# Side-chain substitutions in an antibody Fv directed at a putative uroporphyrin-III C-methyltransferase

The site on this putative uroporphyrin-III C-methyltransferase from Gammaproteobacteria poses a mixed chemical problem. Lysines and arginines lie among aromatic rings and loop backbone, so a binder must accommodate charge, cover nonpolar surface and satisfy the polar groups it buries. All structures here are computed, and each effect comes from comparing modelled interfaces rather than from measurement.

Target sequence: MIVCKRVYEDKDGYNEGYRVLVDKLWPRGVKKADFHYDEWNKAVAPSTELRKWFHETEDFAEFTQRYNKELEASPENWQSLLAIAKEKSLVLLYSGKDEQHNNAVVLKNFLEHRLSEIK

Starting Fv: VH: EVQLVQSGGDLVQPGGSLRLSCAVSGFKISNYEMTWVRQAPGRGLEWVSLIDSEGLTYYADSVKGRFTISRDNSKNTLYLQMNSLRVEDTAVYYCARGYDDIFGSGGLAYWGQGTLVTVSS VL: DIQMTQSPSALSASVGDRVTITCQASQDIINGLNWYQQKPGKAPKLLIYDIDVLETGVPSRFSGGGSGTDFTFTISSLQPEDIATYYCHQTEDYTTTFGQGTKVELK

Folding the sequences together gives this model.
Amino acid sequence: MIVCKRVYEDKDGYNEGYRVLVDKLWPRGVKKADFHYDEWNKAVAPSTELRKWFHETEDFAEFTQRYNKELEASPENWQSLLAIAKEKSLVLLYSGKDEQHNNAVVLKNFLEHRLSEIK
Amino acid sequence: EVQLVQSGGDLVQPGGSLRLSCAVSGFKISNYEMTWVRQAPGRGLEWVSLIDSEGLTYYADSVKGRFTISRDNSKNTLYLQMNSLRVEDTAVYYCARGYDDIFGSGGLAYWGQGTLVTVSS
Amino acid sequence: DIQMTQSPSALSASVGDRVTITCQASQDIINGLNWYQQKPGKAPKLLIYDIDVLETGVPSRFSGGGSGTDFTFTISSLQPEDIATYYCHQTEDYTTTFGQGTKVELK
Repeated sequence: MIVCKRVYEDKDGYNEGYRVLVDKLWPRGVKKADFHYDEWNKAVAPSTELRKWFHETEDFAEFTQRYNKELEASPENWQSLLAIAKEKSLVLLYSGKDEQHNNAVVLKNFLEHRLSEIK
Repeated sequence: EVQLVQSGGDLVQPGGSLRLSCAVSGFKISNYEMTWVRQAPGRGLEWVSLIDSEGLTYYADSVKGRFTISRDNSKNTLYLQMNSLRVEDTAVYYCARGYDDIFGSGGLAYWGQGTLVTVSS
Repeated sequence: DIQMTQSPSALSASVGDRVTITCQASQDIINGLNWYQQKPGKAPKLLIYDIDVLETGVPSRFSGGGSGTDFTFTISSLQPEDIATYYCHQTEDYTTTFGQGTKVELK
């Protein structure tokens, strides 16, 4: 099972599963000592250019298309996450305020599609 | 095109009040952290206040209790209400678009032209 | 609050020189560190954000770096148009702070 969780809504961090921060940047105002996570995977995050583009346009449908292409081009960035998701719950941590339109949601859907293709 | 157009600067006496405005076009201020930064004559930059995209407000210690940051999303306008003004509040005040709460990145990429506030008896 | 100590406060350099400005933070900064250029009578201009990312349209002679509490800003080959005051700025916390500035002058 793959779930997305906003860092600021998960202060105690006691969710079962493998907890991975999938943002390029560390969440503002969060101390590493106060935050429970297993991995910070910057490489799987959207590129700086794509983040800047989305910041300016706010076009989530096109962001989704472009981020999927970035993921497809670099399987080495997410293959370990797919392997973990086969064995246990994967928690994709993110910082953005929009809980429906963010990079973690796109990555979750991408990994779920890859999981379904294995079956 | 992004523009931040400032107004409201004036000469006021100590103890007086003034409201600065920052009218924004080219983006919705409700989607961004908006910031006030000031610069006293011949001095460096000093952060004054910010309002984040969720409406939470933060202030420098030097202005807490005297200044209030606010916004009107329908007018796409940022405000700074300054009360109990002191001579040391004399500065050019800038509004700026701040940190991007969507991805948690960025500096102050867009600035207003600045407006002078002079506090003098 | 995170205090920023910027050095030097002023420097003189010739066209073509490598210029380095440093900022030291009172607490660790993971990514919220930015650099600005300001010319007299103008608003500051963002050059570098998130420690080492060049803002769009900023020449490649400008660079940023560092980690922890120690950060650097470098002009690889000073040009006449680079004469300005430079500021570091931490946005790691919501109570953000600027360094005191470095005035860069021609020799």

Binder residues are labelled VH or VL, and unlabelled residues belong to the target. Numbering is sequential along each chain. Each trial modifies the incumbent, the best design so far, and is compared with it.

Trial 1. The substitutions are VH Leu50→Asp/Ile102→Ser. The leucine, in CDR-H2, grazes Arg28, and the isoleucine, in CDR-H3, rests on Phe54. Predicted binding is essentially unchanged, and the starting design remains the incumbent. The aspartate forms no salt bridge with Arg28, and the serine only brushes His55. The lost Phe54 contact appears to be worth little in this form.

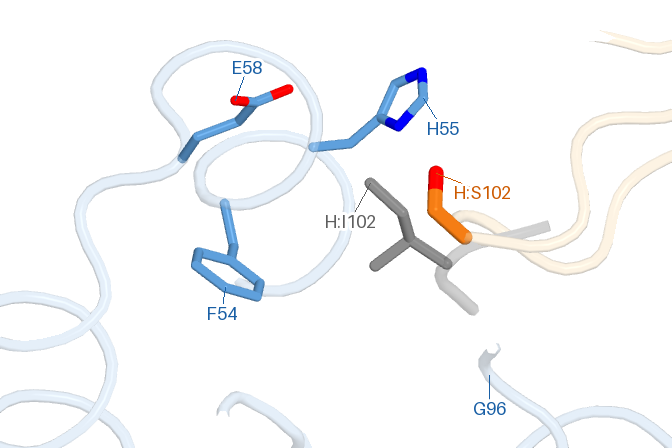
VH Ile102→Ser near Phe54 and His55, with the old side chain gray, the new one orange and target residues blue. These views use one predicted model apiece and draw its polar contacts as dashes; some don't hold up in repeat predictions, and the text doesn't count them.

Trial 2. VH Tyr99→Ser is combined with VL Ile30→Ser/Tyr49→Thr/Glu92→Tyr. Originally VH Tyr99 lies against Arg28, VL Ile30 (CDR-L1) contacts Trp26, Lys32 and Trp40, framework VL Tyr49 skims Thr48 and Lys52, and VL Glu92 (CDR-L3) makes a backbone hydrogen bond with Gly29. The variant scores below the incumbent. VH Ser99 and VL Thr49 lose touch with the target, and VL Ser30 retains only Trp26. Shrinking three side chains probably outweighs the contacts VL Tyr92 adds with Trp26 and the Val30 backbone.

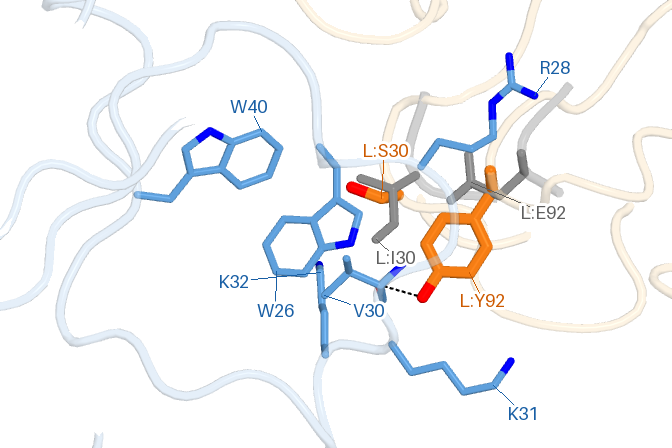
VL Glu92→Tyr/Ile30→Ser with Trp26, Val30, Lys32 and Trp40.

Trial 3. This trial makes VH Glu33→Gln/Glu54→Tyr/Phe103→Trp and VL Asn31→Phe. The glutamates, in CDR-H1 and CDR-H2, pair with Arg28 and Arg6, respectively. VH Phe103 sits among Arg51, Phe54, Phe63 and Asn103, while VL Asn31 contacts Leu25 and Trp26 and hydrogen-bonds to the latter's backbone. The set is predicted to weaken binding greatly. No reliable binding geometry emerges, so lost charges cannot be separated from added bulk as the cause.

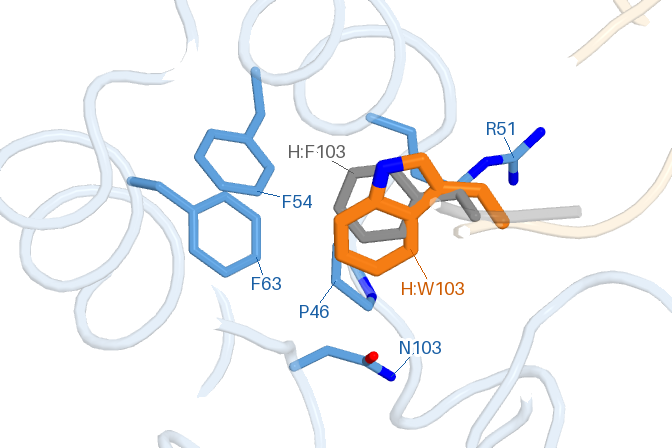
VH Phe103→Trp with Pro46, Arg51, Phe54, Phe63 and Asn103.

Trial 4. CDR-H3 receives VH Arg97→Trp/Asp101→Asn. The arginine hydrogen-bonds to His55, and the aspartate lies at the edge of Ser95, Gly96 and Lys97. The design scores level with the incumbent and is not retained. The tryptophan packs against His55 and the asparagine hydrogen-bonds to Ser95, but VH Ile102 and VH Phe103 both leave Phe54. Gains and losses may cancel.

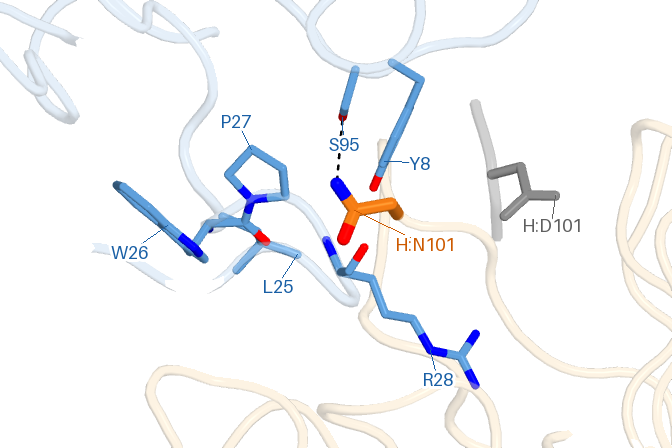
VH Asp101→Asn with Ser95 and the Leu25 to Arg28 segment.

Trial 5. VH Asp100→Ser/Ile102→Met replaces an aspartate that touches and hydrogen-bonds to His55, and the isoleucine on Phe54. The pair is predicted to strengthen binding and becomes the incumbent. Although the serine has little contact with His55, the methionine reaches Phe54, Phe60, Phe63, Asn102 and Asn103. A long, flexible, unbranched side chain plausibly enters this aromatic cluster better than isoleucine, though removing the neighbouring charge may also contribute.

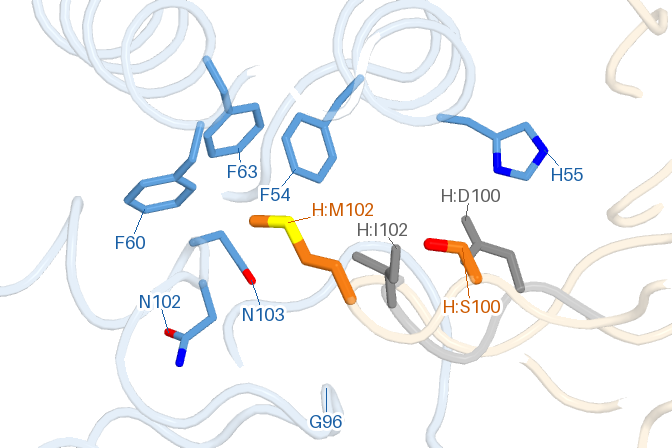
VH Ile102→Met/Asp100→Ser with Phe54, His55, Phe60 and Phe63.

Trial 6. VH Glu33→Trp/Glu54→Leu accompanies VL Asn31→Ser/Tyr49→Trp. The glutamates form salt bridges to Arg28 and Arg6, the second also touching Lys97. The asparagine engages Leu25 and the Trp26 backbone, and the tyrosine grazes Lys52. This combination scores below the incumbent. The serine preserves the asparagine's contacts, while VH Trp33, VH Leu54 and VL Trp49 lie against Arg28, Lys97 and Lys52, respectively. Nonpolar contact with these basic residues seems a poor exchange for the salt bridges.

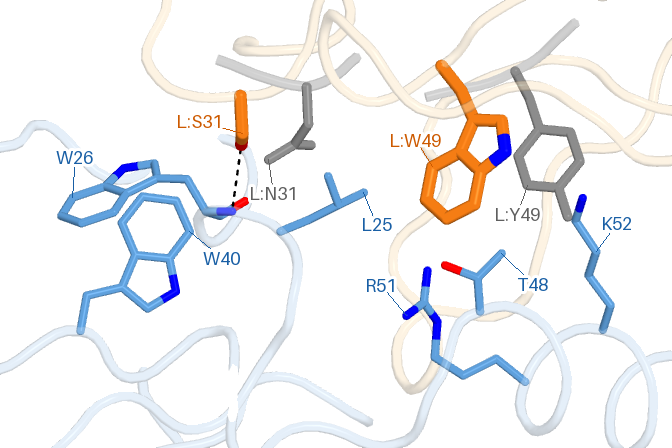
VL Asn31→Ser/Tyr49→Trp with Leu25, Trp26, Thr48 and Lys52.

Trial 7. The substitutions are VL Asn31→Gln/Glu92→Pro/Asp93→Asn/Tyr94→Phe. The asparagine engages Leu25 and Trp26. The three CDR-L3 residues supply, in order, a backbone hydrogen bond with Gly29, another with Arg28, and packing on Arg28. Predicted binding weakens sharply, and the model finds no dependable arrangement of the complex. Proline lacks an amide hydrogen and restricts the backbone, so it could disrupt this pairing of loops, but its effect is not isolated.

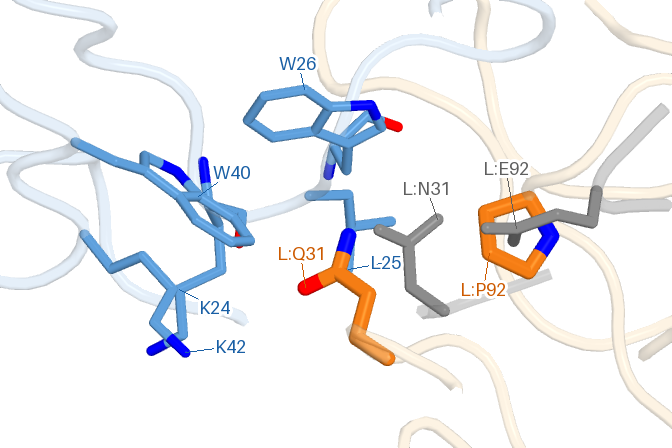
VL Asn31→Gln/Glu92→Pro with Lys24, Leu25, Trp26 and Trp40.

Trial 8. VL Tyr49→Glu/Thr56→Glu/Tyr94→Asp/Thr96→Gln alters the framework, CDR-L2 and CDR-L3. VL Tyr94 packs on Arg28, which VL Thr96 only skims. The other two lightly touch Lys52, and VL Thr56 also Glu56. The result scores below the incumbent. VL Glu49 pairs with Lys52 and VL Asp94 with Arg28, but the new glutamates lie close together, the Fv shifts, and VH Glu33 loses its bridge to Arg28. Repulsion and competition for that arginine may offset the new ion pairs.

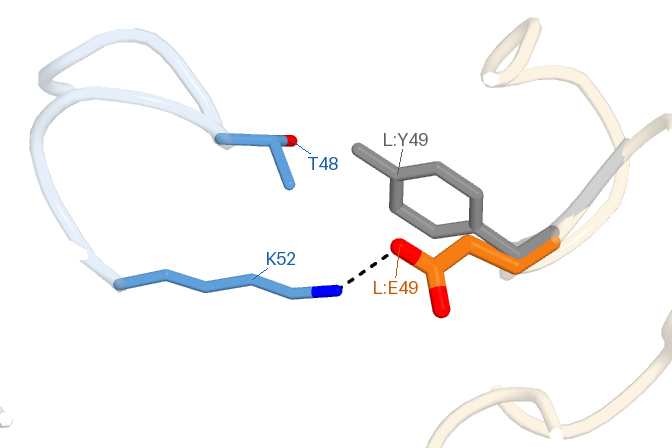
VL Tyr49→Glu with Thr48 and Lys52.

Trial 9. VH Tyr99→Leu/Gly106→Leu is joined by VL Gly32→His/Glu92→Tyr. The tyrosine rests on Arg28, the glutamate bonds to Gly29 through its backbone, and neither glycine (CDR-H3 and CDR-L1) has a stable contact. The design scores above the incumbent and replaces it. VH Leu99 settles on His55 while VH Leu106 takes over at Arg28. VL His32 contacts Leu25 and hydrogen-bonds to the Trp26 backbone, and VL Tyr92 keeps the Gly29 bond and adds one to the Val30 backbone. Filling the space beside the glycines probably helps. The same tyrosine appeared in trial 2, so it does not ensure a gain by itself.

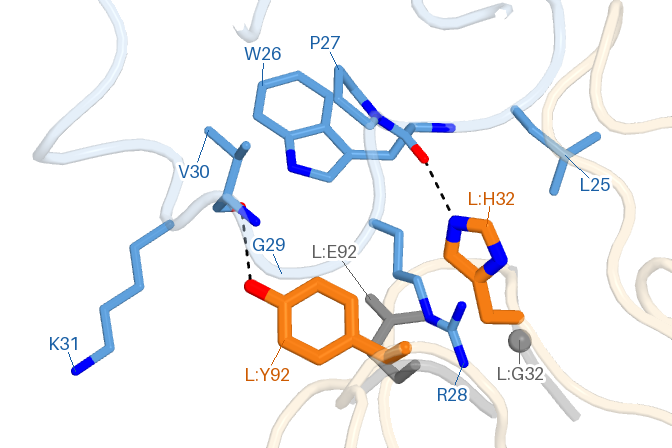
VL Glu92→Tyr/Gly32→His along the loop from Leu25 to Lys31.

Trial 10. In VL Asn31→Glu/Thr95→Pro, the asparagine now touches Leu25 and hydrogen-bonds to the backbones of Lys24 and Trp26, whereas the CDR-L3 threonine makes no stable contact. The pair is predicted to weaken binding. The glutamate exchanges those interactions for salt bridges with Lys24 and Lys42, which may be worth less because lysines are mobile and well solvated. The proline stays off the target but may distort its loop, since VL Thr91 loses a backbone bond to Arg28.

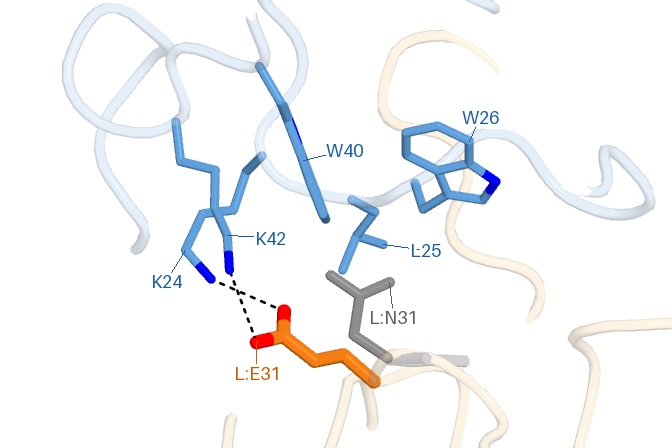
VL Asn31→Glu with Lys24, Leu25, Trp26 and Lys42.

Trial 11. VH Ser53→Thr/Asp101→Met is tested with VL Ile30→Tyr/Glu55→Gln. The CDR-H2 serine touches Lys97, the aspartate grazes Gly96 and Lys97, and the isoleucine contacts Trp26, Lys32 and Trp40. The CDR-L2 glutamate has no steady partner. Binding is predicted to strengthen, and all four are carried forward. Both VH positions keep their previous contacts, the tyrosine packs only on Trp26, and the glutamine brushes Lys52. These contacts do not clearly explain the gain, although removing two unpaired carboxylates could lower the cost of desolvation.

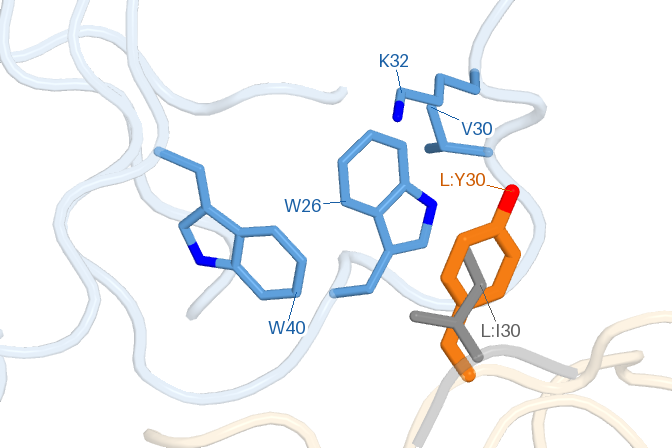
VL Ile30→Tyr with Trp26, Val30, Lys32 and Trp40.

Trial 12. VH Glu54→Asp and VL Ile29→Val shorten a glutamate now paired with Lys97 and a CDR-L1 residue without stable target contact. The variant scores about the same, leaving the incumbent in place. The aspartate keeps the salt bridge and the valine remains off the target, suggesting that the flexible lysine accommodates either acid.

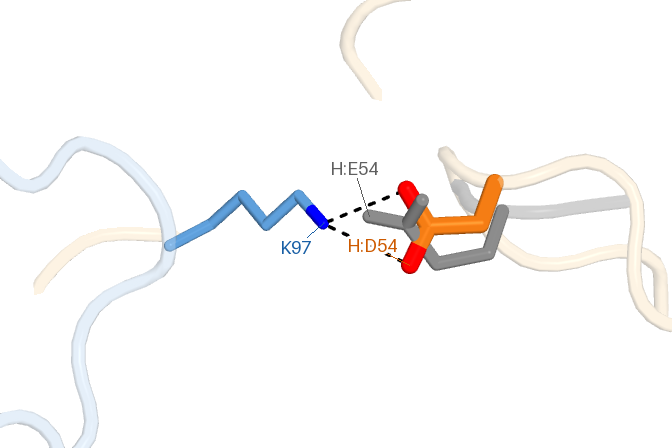
VH Glu54→Asp with Lys97.

Trial 13. The substitutions are VH Arg97→Pro/Leu99→Asp/Ser100→Pro and VL Asp50→Glu. The arginine now pairs with Glu58, the leucine covers His55, and the serine contacts Phe54, His55 and Glu58, with a backbone bond to His55. The CDR-L2 aspartate touches Leu25. The design scores far below the incumbent. VH Asp99 gains a salt bridge to Arg28, and VL Glu50 bonds to Thr48 and Arg51. However, VH Pro97 leaves the target and VH Pro100 retains only packing on His55. The prolines probably compromise the conformation and hydrogen bonding of CDR-H3.

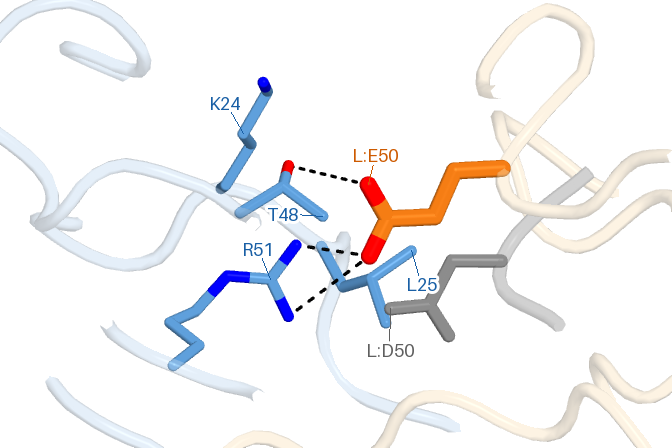
VL Asp50→Glu with Leu25, Thr48 and Arg51.

Trial 14. VH Met102→Leu/Phe103→Arg/Ser105→Asn is combined with VL Tyr30→Thr. The methionine and phenylalanine together cover Arg51, Phe54, Phe60, Phe63 and Asn102, the serine skims Leu25 and His55, and the tyrosine lies on Trp26. A large weakening of binding is predicted. The threonine still touches Trp26 and the asparagine grazes Leu25, but the leucine moves to His55 and the arginine to Tyr8, near the like-charged Arg6. Withdrawal from the phenylalanine cluster is the likeliest cause.

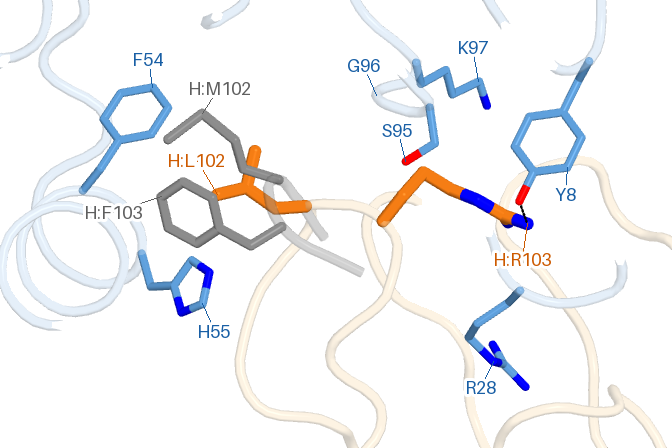
VH Phe103→Arg/Met102→Leu with Tyr8, Phe54 and His55.

Trial 15. VH Leu99→Tyr/Leu106→Trp accompanies VL Asn31→Tyr/Leu54→Gln. The VH leucines contact His55 and Arg28, respectively, the asparagine engages Leu25 and the Trp26 backbone, and the CDR-L2 leucine bonds to Lys52 through its backbone. The variant scores far below the incumbent. Three positions keep their partners, but VL Tyr31 gives up its contacts for Trp40. VH Arg97 also loses Glu58 and VH Ser100 loses His55, suggesting that the larger rings displace their neighbours.

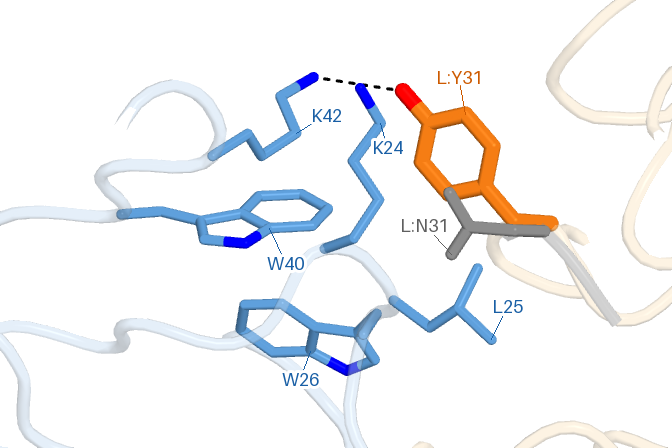
VL Asn31→Tyr with Leu25, Trp26 and Trp40.

Trial 16. VH Gly104→Thr is paired with VL Tyr30→Thr/Tyr49→Gln/Tyr92→Trp. The CDR-H3 glycine skims Leu25 and Arg28, VL Tyr30 lies on Trp26, and VL Tyr49 on His55. VL Tyr92 packs on Arg28 and Gly29 and bonds to the Gly29 and Val30 backbones. The set is predicted to weaken binding severely. VH Thr104 meets Ser95 and VL Thr30 stays on Trp26, but VL Gln49 leaves His55, and VL Trp92 gains Lys31 while losing Arg28 and Val30. Replacing the glycine may also reshape CDR-H3, whose contacts with Glu58 diminish.

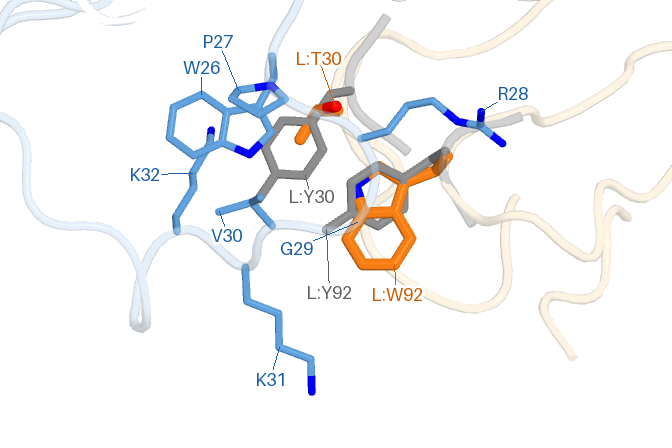
VL Tyr92→Trp/Tyr30→Thr along the loop from Trp26 to Lys32.

The best design is that of trial 11, which scores far above the starting Fv and has a confidently predicted interface. It carries VH Ser53→Thr/Tyr99→Leu/Asp100→Ser/Asp101→Met/Ile102→Met/Gly106→Leu and VL Ile30→Tyr/Gly32→His/Glu55→Gln/Glu92→Tyr.

Final Fv: VH: EVQLVQSGGDLVQPGGSLRLSCAVSGFKISNYEMTWVRQAPGRGLEWVSLIDTEGLTYYADSVKGRFTISRDNSKNTLYLQMNSLRVEDTAVYYCARGLSMMFGSLGLAYWGQGTLVTVSS VL: DIQMTQSPSALSASVGDRVTITCQASQDIYNHLNWYQQKPGKAPKLLIYDIDVLQTGVPSRFSGGGSGTDFTFTISSLQPEDIATYYCHQTYDYTTTFGQGTKVELK

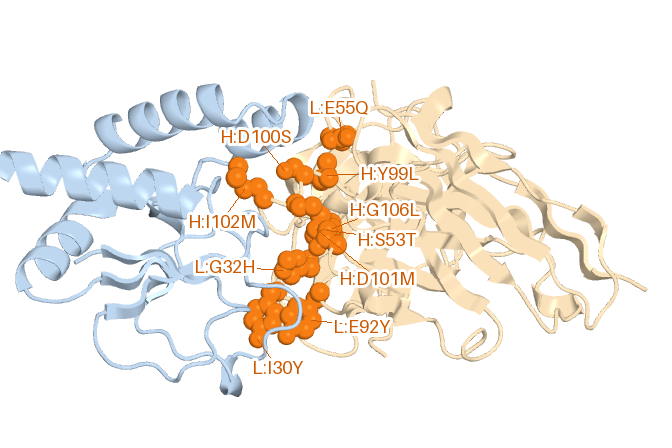
The final complex, with the target pale blue, the binder pale orange and side chains that differ from the start as orange spheres.

Because every trial combines substitutions, preferences at single positions remain inferences. The predictions favor a nonpolar CDR-H3 tip, with flexible VH Met102 and aromatic VH Phe103 against the cluster of Phe54, Phe60 and Phe63. Beside it they favor moderately sized leucines at VH 99 and 106, on His55 and Arg28, with small residues at VH 100 and 104.

Along the loop from Leu25 to Val30, the models favor side chains that combine packing with hydrogen bonds to the target backbone, namely VL Asn31, VL His32 and VL Tyr92. Tyrosines at VL 30, 49 and 94 cover Trp26, His55 and Arg28. The favored charges are VH Glu33 facing Arg28, either acid at VH 54 facing Lys97, and VH Arg97 facing Glu58, although an earlier design tolerates tryptophan there.

The predictions argue against prolines in CDR-H3 or CDR-L3, a charge at VH 103, bulky rings at VL 31, and extra carboxylates that gain salt bridges at the expense of existing packing and backbone hydrogen bonds.